User: How can a small helical binder cover a site where greasy side chains lie among acidic groups and exposed backbone, without burying polar atoms unpaired? The target is large ribosomal subunit protein uL23 from the Patescibacteria group.

Target sequence: MKPHVSEKAAYLADRGVYVFDVPLHANKVEIRKAVEALYKVNVTNVRTERGIGKIVRRGRVAGKRSDWKKALVEVQKGQSINLVEGV

Starting minibinder: MDLKELAKEAKKVLKEFLKENGYSPKSAKARKVAYEFVDKISKEYGYSHSLYIALAIVFSRFLNQ

Predicted complex (target, then binder):
Amino acid sequence: MKPHVSEKAAYLADRGVYVFDVPLHANKVEIRKAVEALYKVNVTNVRTERGIGKIVRRGRVAGKRSDWKKALVEVQKGQSINLVEGV
Amino acid sequence: MDLKELAKEAKKVLKEFLKENGYSPKSAKARKVAYEFVDKISKEYGYSHSLYIALAIVFSRFLNQ
């Protein structure tokens, strides 16, 4: 049995990249500041991606779209985001 | 109140609400409730952009687990 975390998510975390869901209106600067404030890490890069699968999945067809998108947040090497307890 | 502590308390409130109403965290209803909670909490505590985004991040992680 495989862990609940996807292989892609584990691969990214090993490289210091973490995936979050964020509001569609959030820009990269806002996301960086929030992540740095929450987890006390230095963010070196932020990318955002709307879920392509939502179009295939009919999310767009339902009229009500998730107001969220994925953010890929890269942290400084040697740092990590502690996901066990807290936020 | 510390941002991290506020976010932790907000997550607890959302979790209890979903439990009391029988909503699965994966349901569309849970997601709608989370959107509303982020908005309400941000307004209640004196809206700031960083608070709004931080709550959204915390709630989305909770719902996606």

Model: It has to match both shape and polarity, because burying a polar group costs its hydrogen bonds to water. The structures and binding changes discussed here all come from a computational model of the interface, not from measurement.

User: What does Ala7Gly/Ala54Ser do to the binder?

Model: Ala7, in helix 1, grazes target Val87, and Ala54, in helix 3, rests on target Leu38. The variant is expected to bind about as well as the start, which is kept. Ser54 still meets that leucine, while Gly7 has no steady contact, so little seems to be at stake.

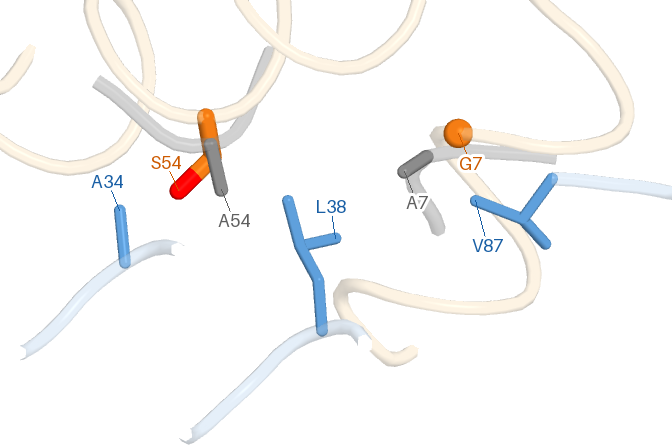
Ala7Gly/Ala54Ser near target Ala34, Leu38 and Val87, with old side chains gray, new ones orange and target residues blue. Only one of the repeated predictions is pictured each time, with dashes for its possible hydrogen bonds; the text goes by what most predictions agree on, which may be fewer bonds.

User: And Ser50Thr?

Model: Ser50, in helix 3, has no steady partner on the target. This change is predicted to stabilize the complex and is carried forward. Thr50 reaches target Ala34, probably through its added methyl group, and binder Tyr35 gains contact with target Ser66, including a backbone hydrogen bond.

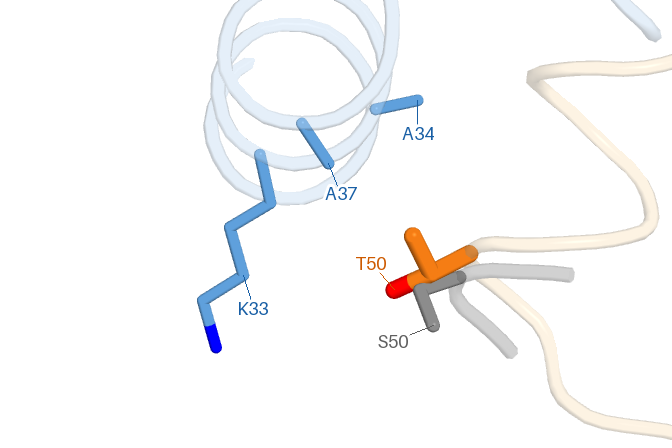
Ser50Thr beside target Lys33, Ala34 and Ala37.

User: What about Tyr35Met/Ile57Val/Asn64Arg?

Model: Tyr35, in helix 2, lies against target Ser66, Asp67 and Trp68. In helix 3, Ile57 covers target Phe20 and Val22, and Asn64 hydrogen-bonds to target Asp21. The variant is a far poorer predicted binder than the best design so far and is dropped. It cannot be placed reliably on the target. Lost nonpolar surface and hydrogen bonding may both matter, but no single change can be blamed.

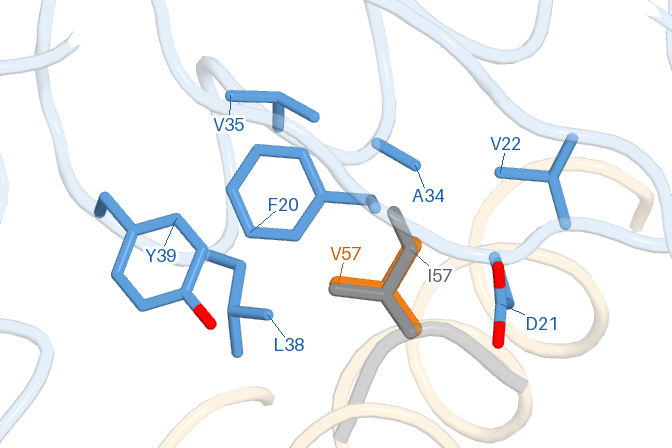
Ile57Val among target Phe20, Val22 and Leu38.

User: How does Ile53His/Ala56Val fare?

Model: Both sit in helix 3, Ile53 against target Pro23, Ala26, Glu30 and Ala34, and Ala56 against target Pro23 and Trp68. A much weaker binder is expected, so neither is kept. No trustworthy bound arrangement emerges. Perhaps a polar ring and a branched neighbor fit this largely nonpolar patch badly together.

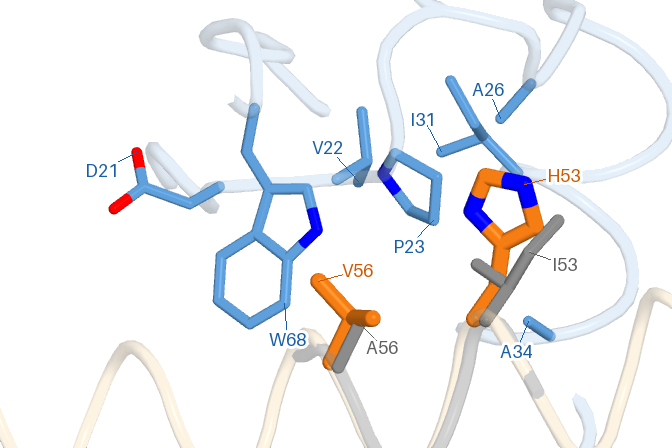
Ile53His/Ala56Val laid onto the earlier design's pose, near target Pro23, Ala26, Ala34 and Trp68.

User: What happens with Pro25Lys/His49Arg?

Model: Binder Pro25 is a loop residue without steady target contact, while His49, in helix 3, hydrogen-bonds to target Glu30. The result is a better predicted binder and becomes the best design so far. Arg49 forms a salt bridge with that glutamate and a hydrogen bond to target His25. Lys25 finds no partner, so charge pairing is the likelier cause, though the changes are not separated.

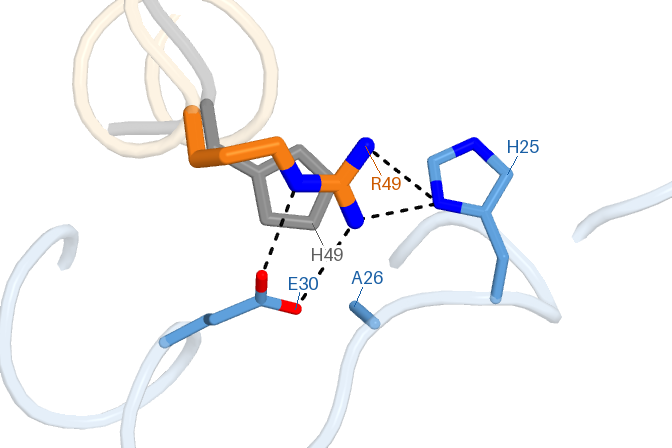
His49Arg with target His25, Ala26 and Glu30.

User: And Leu3Phe/Leu6Lys?

Model: In helix 1, Leu3 leans on target Ala37 and Leu38, and Leu6 has no lasting contact. Predicted stability is about unchanged, and the pair is not adopted. Phe3 covers the same residues as the leucine and Lys6 stays off the target, which may explain the tie.

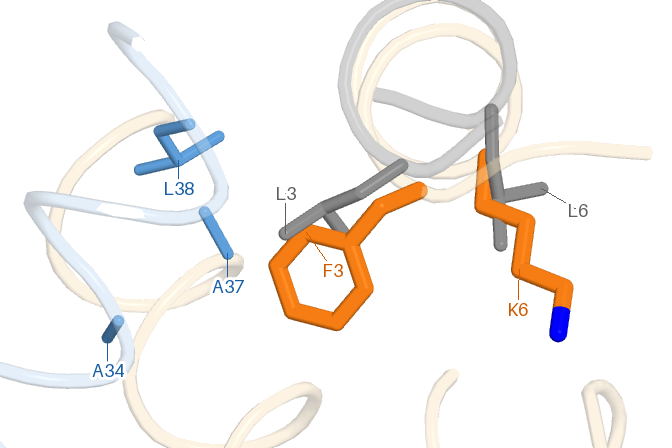
Leu3Phe/Leu6Lys with target Ala34, Ala37 and Leu38.

User: What of Leu3Met/Ala7Val/Asn64Ser?

Model: Leu3 touches target Ala37 and Leu38, Ala7 brushes target Leu38 and Val87, and Asn64 bonds to target Asp21. Together these changes are predicted to destabilize the complex and are discarded. Met3 loses target Leu38, although Val7 picks it up, and Ser64 has no steady contact. Serine may be too short to reach the aspartate, but its share of the loss is uncertain.

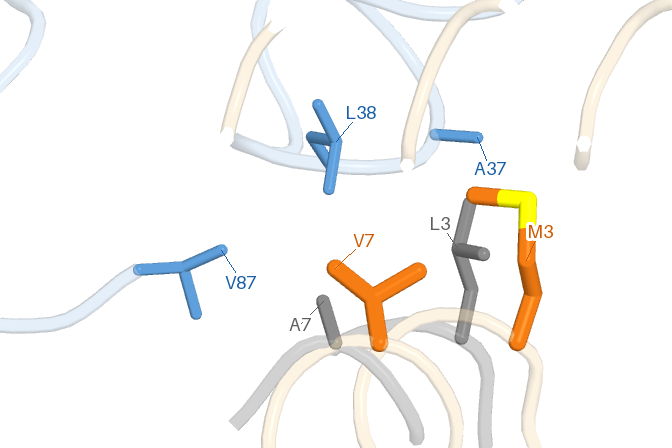
Leu3Met/Ala7Val near target Ala37, Leu38 and Val87.

User: How about Tyr52Arg/Ile53Val/Asn64Asp?

Model: Tyr52, in helix 3, lies over target Pro23 and His25. Ile53 fills the patch between target Pro23 and Ala34, and Asn64 pairs with target Asp21. This variant is expected to be a weaker binder and is set aside. Arg52 hydrogen-bonds to target His25, but both it and Val53 lose target Pro23. Asp64 also puts a negative charge near target Asp21, so repulsion plausibly contributes.

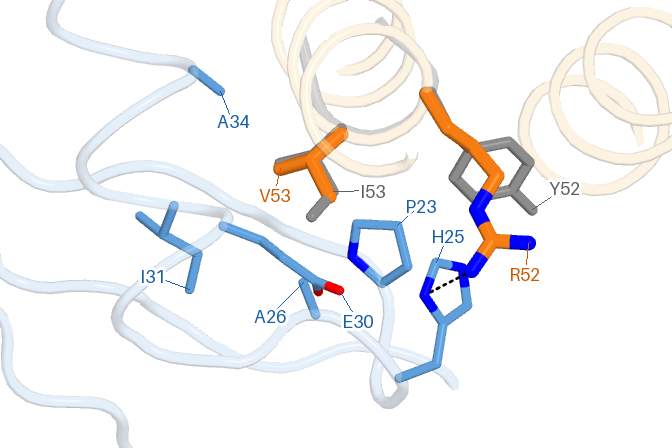
Tyr52Arg/Ile53Val with target Pro23, His25, Glu30 and Ala34.

User: What does Leu3Phe/Ser60Ala do?

Model: Leu3 meets target Ala37 and Leu38. Ser60, in helix 3, touches target Asp21 and Trp68 and hydrogen-bonds to the aspartate's backbone. The variant is a comparable predicted binder, so the best design so far stands. Phe3 retains only target Ala37, and Ala60 keeps its neighbors without the bond. Gains elsewhere, including a salt bridge from binder Asp2 to target Lys40, may compensate.

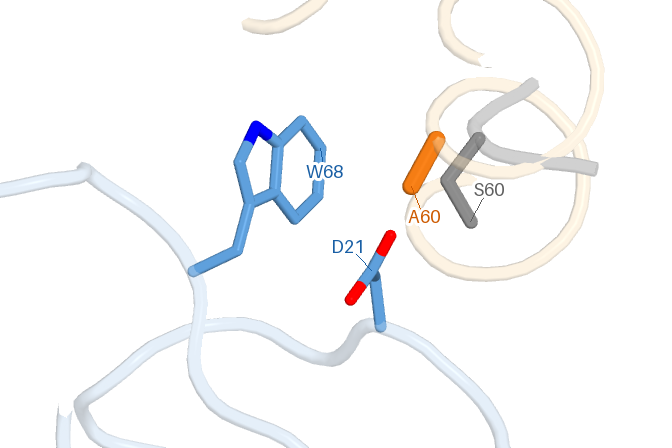
Ser60Ala beside target Asp21 and Trp68.

User: And Ile53Val/Ala54Val/Gln65Tyr?

Model: Ile53 spans target Pro23, Ala26, Glu30 and Ala34. Ala54 skims target Ala34 and Leu38, and the terminal Gln65 just reaches target Lys2 and Val84. The combination is predicted to destabilize the complex severely and is dropped. Val53 holds only target Ala34, Val54 presses on target Ala34 and Leu38, and Tyr65 meets target Asp21. Added bulk at 54 may shift the helix while the shorter residue at 53 gives up coverage.

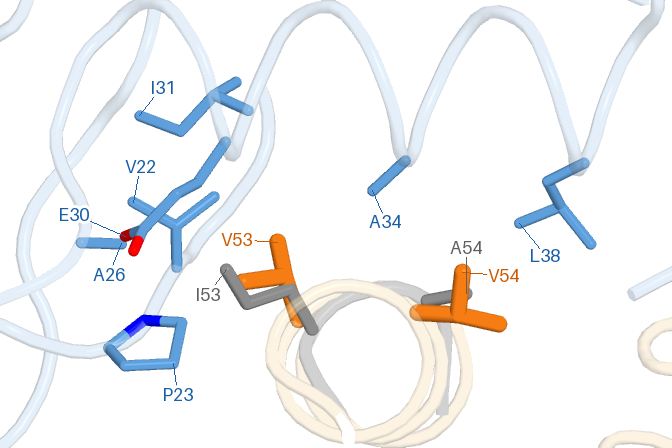
Ile53Val/Ala54Val among target Pro23, Ala26, Glu30, Ala34 and Leu38.

User: What comes of Arg31Glu/Arg61Ile?

Model: Arg31, in helix 2, only brushes target Arg65 and Ser66. Arg61, in helix 3, lies against target Phe20 and Val87 and hydrogen-bonds to target Tyr39 and the backbone of target Asn82, Leu83 and Val87. The variant is a poorer predicted binder and is not kept. Glu31 gains a salt bridge with target Arg65, but Ile61 keeps only target Phe20. Isoleucine's side chain cannot donate hydrogen bonds, and that loss probably outweighs the new pairing.

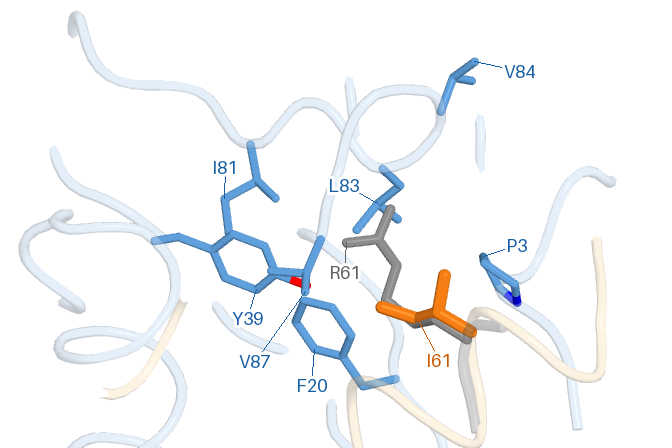
Arg61Ile with target Phe20, Tyr39, Leu83 and Val87.

User: How does Ile53Asn/Ala56Trp do?

Model: Ile53 occupies its patch around target Ala26 and Ala34, and Ala56 rests on target Pro23. Binding is expected to be about as strong as before, and neither change is retained. Asn53 makes only glancing contact, whereas Trp56 spreads over target Asp21, Val22, Pro23 and Trp68. The broad ring may repay what is lost at 53.

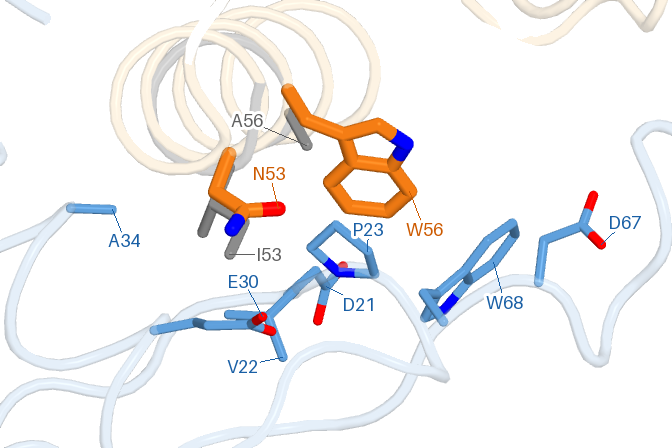
Ile53Asn/Ala56Trp near target Asp21, Val22, Pro23, Ala34 and Trp68.

User: And Lys4Arg/Tyr52Phe?

Model: Lys4, in helix 1, touches target Val87, and Tyr52 covers target Pro23 and His25. The pair is predicted to leave stability much the same and is not adopted. Arg4 adds a hydrogen bond to the backbone of target Leu38. Phe52 loses the histidine but keeps the proline, suggesting that the ring matters more than the hydroxyl.

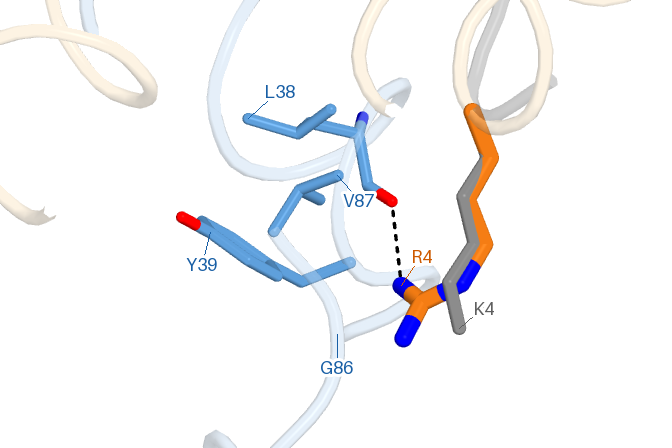
Lys4Arg with target Leu38, Tyr39, Gly86 and Val87.

User: What about Leu3Phe alone?

Model: Leu3 sits against target Ala37 and Leu38. On its own, the change is expected to give a weaker binder, so leucine stays. Phe3 loses target Leu38, perhaps because a flat ring fits less readily there. The accompanying changes in the earlier Phe3 variants may have masked this cost.

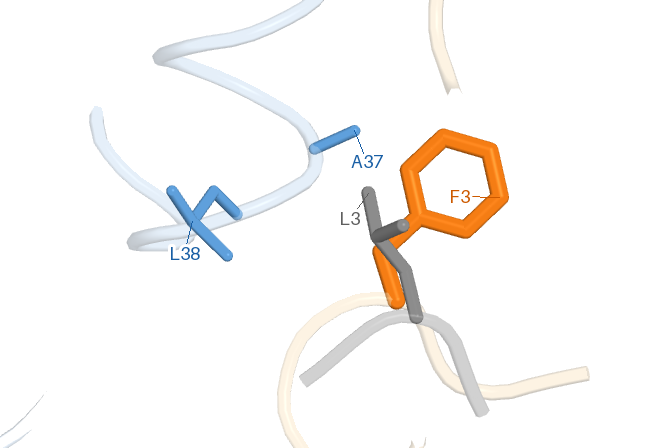
Leu3Phe beside target Ala37 and Leu38.

User: And Ala54Gly?

Model: Ala54 lightly touches target Ala34 and Leu38. The variant is an equivalent predicted binder, and alanine is kept. Gly54 grazes the same residues, so the methyl group seems to contribute little.

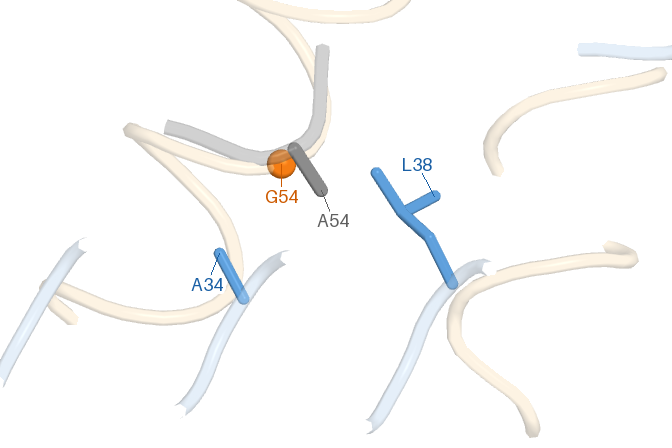
Ala54Gly near target Ala34 and Leu38.

User: What does Ser60Ala do by itself?

Model: Ser60 bonds to the backbone of target Asp21 and touches target Trp68. The change is predicted neither to stabilize nor to destabilize the complex appreciably, so serine remains. Ala60 still contacts both residues. The lost hydrogen bond may be worth little more than the bonds to water that it replaces.

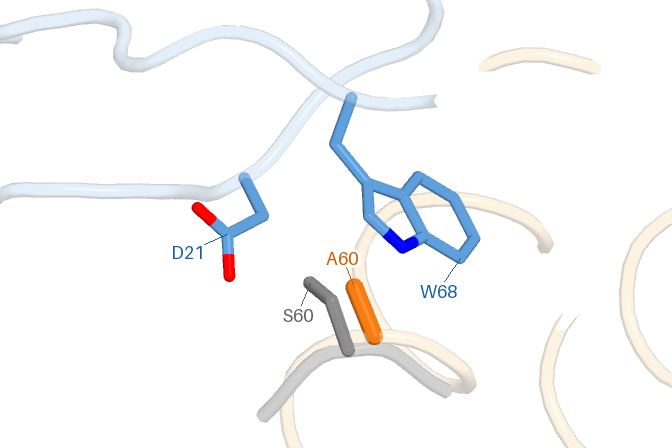
Ser60Ala with target Asp21 and Trp68.

User: How about Leu14Phe/Val38Ala/Asp39Glu?

Model: Binder Leu14 is in helix 1, Val38 and Asp39 are in helix 2, and none has a steady target contact. The variant is expected to be a stronger binder, and all the changes are carried forward. The new residues do not engage the target either, so their contacts do not explain the gain. Binder Tyr35 now lies on target Val22 and Pro23 and bonds to the valine's backbone, possibly because the binder's helices settle differently.

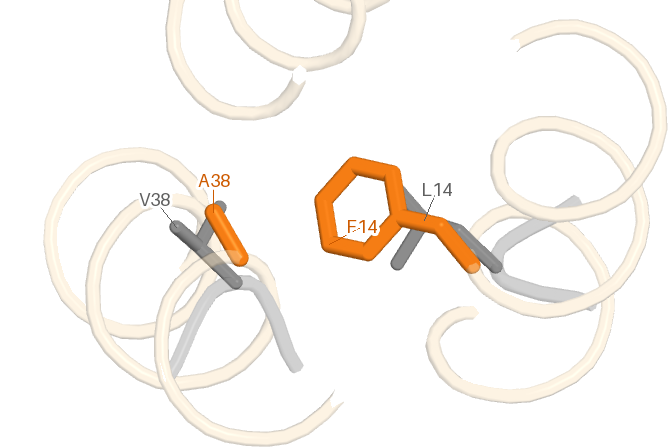
The binder changes Leu14Phe/Val38Ala, with no target residue close enough to be drawn.

User: Which design is best overall?

Model: The one combining Leu14Phe/Pro25Lys/Val38Ala/Asp39Glu/His49Arg/Ser50Thr. It is a far better predicted binder than the start, with a confidently modelled interface.

Final sequence: MDLKELAKEAKKVFKEFLKENGYSKKSAKARKVAYEFAEKISKEYGYSRTLYIALAIVFSRFLNQ

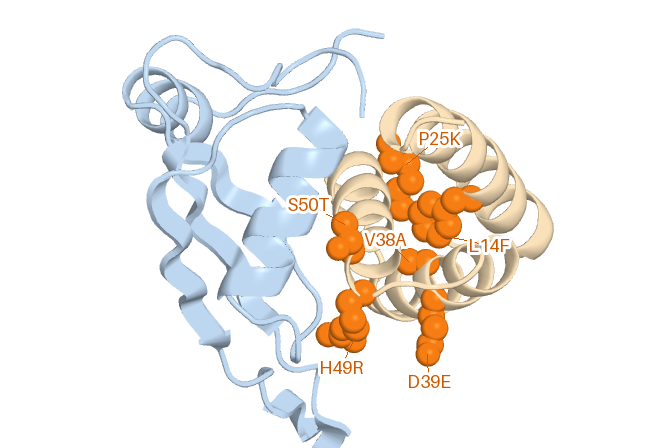
The whole final complex, with the target pale blue, the binder pale orange and side chains that differ from the start as orange spheres.

User: What does this target want from a binder?

Model: The predictions favor a nonpolar face on helix 3: Ile53 on target Ala26 and Ala34, Ile57 on target Phe20 and Val22, and Val58 on target Leu38 and Val87. Binder Tyr35, Ala56 and an aromatic ring at 52 surround target Pro23, while Leu3 covers target Ala37 and Leu38.

Around that face, they favor hydrogen-bond donors and positive charge: Arg49 for target Glu30, Arg31 and Asn64 for target Asp21, and Arg61 for target Tyr39 and the backbone of the target's tail. Threonine is preferred to serine at binder position 50, although its contact does not persist in the final model. Position 54 tolerates small residues, and the hydroxyl at 60 appears dispensable.

They argue against phenylalanine alone at 3. Less certainly, since these changes come in groups, they disfavor an acid at 64, a branched residue at 54, losing Arg61, and shrinking Ile53 or making it polar without added contact nearby. Residues away from the interface also deserve attention, since changing them can improve predicted binding.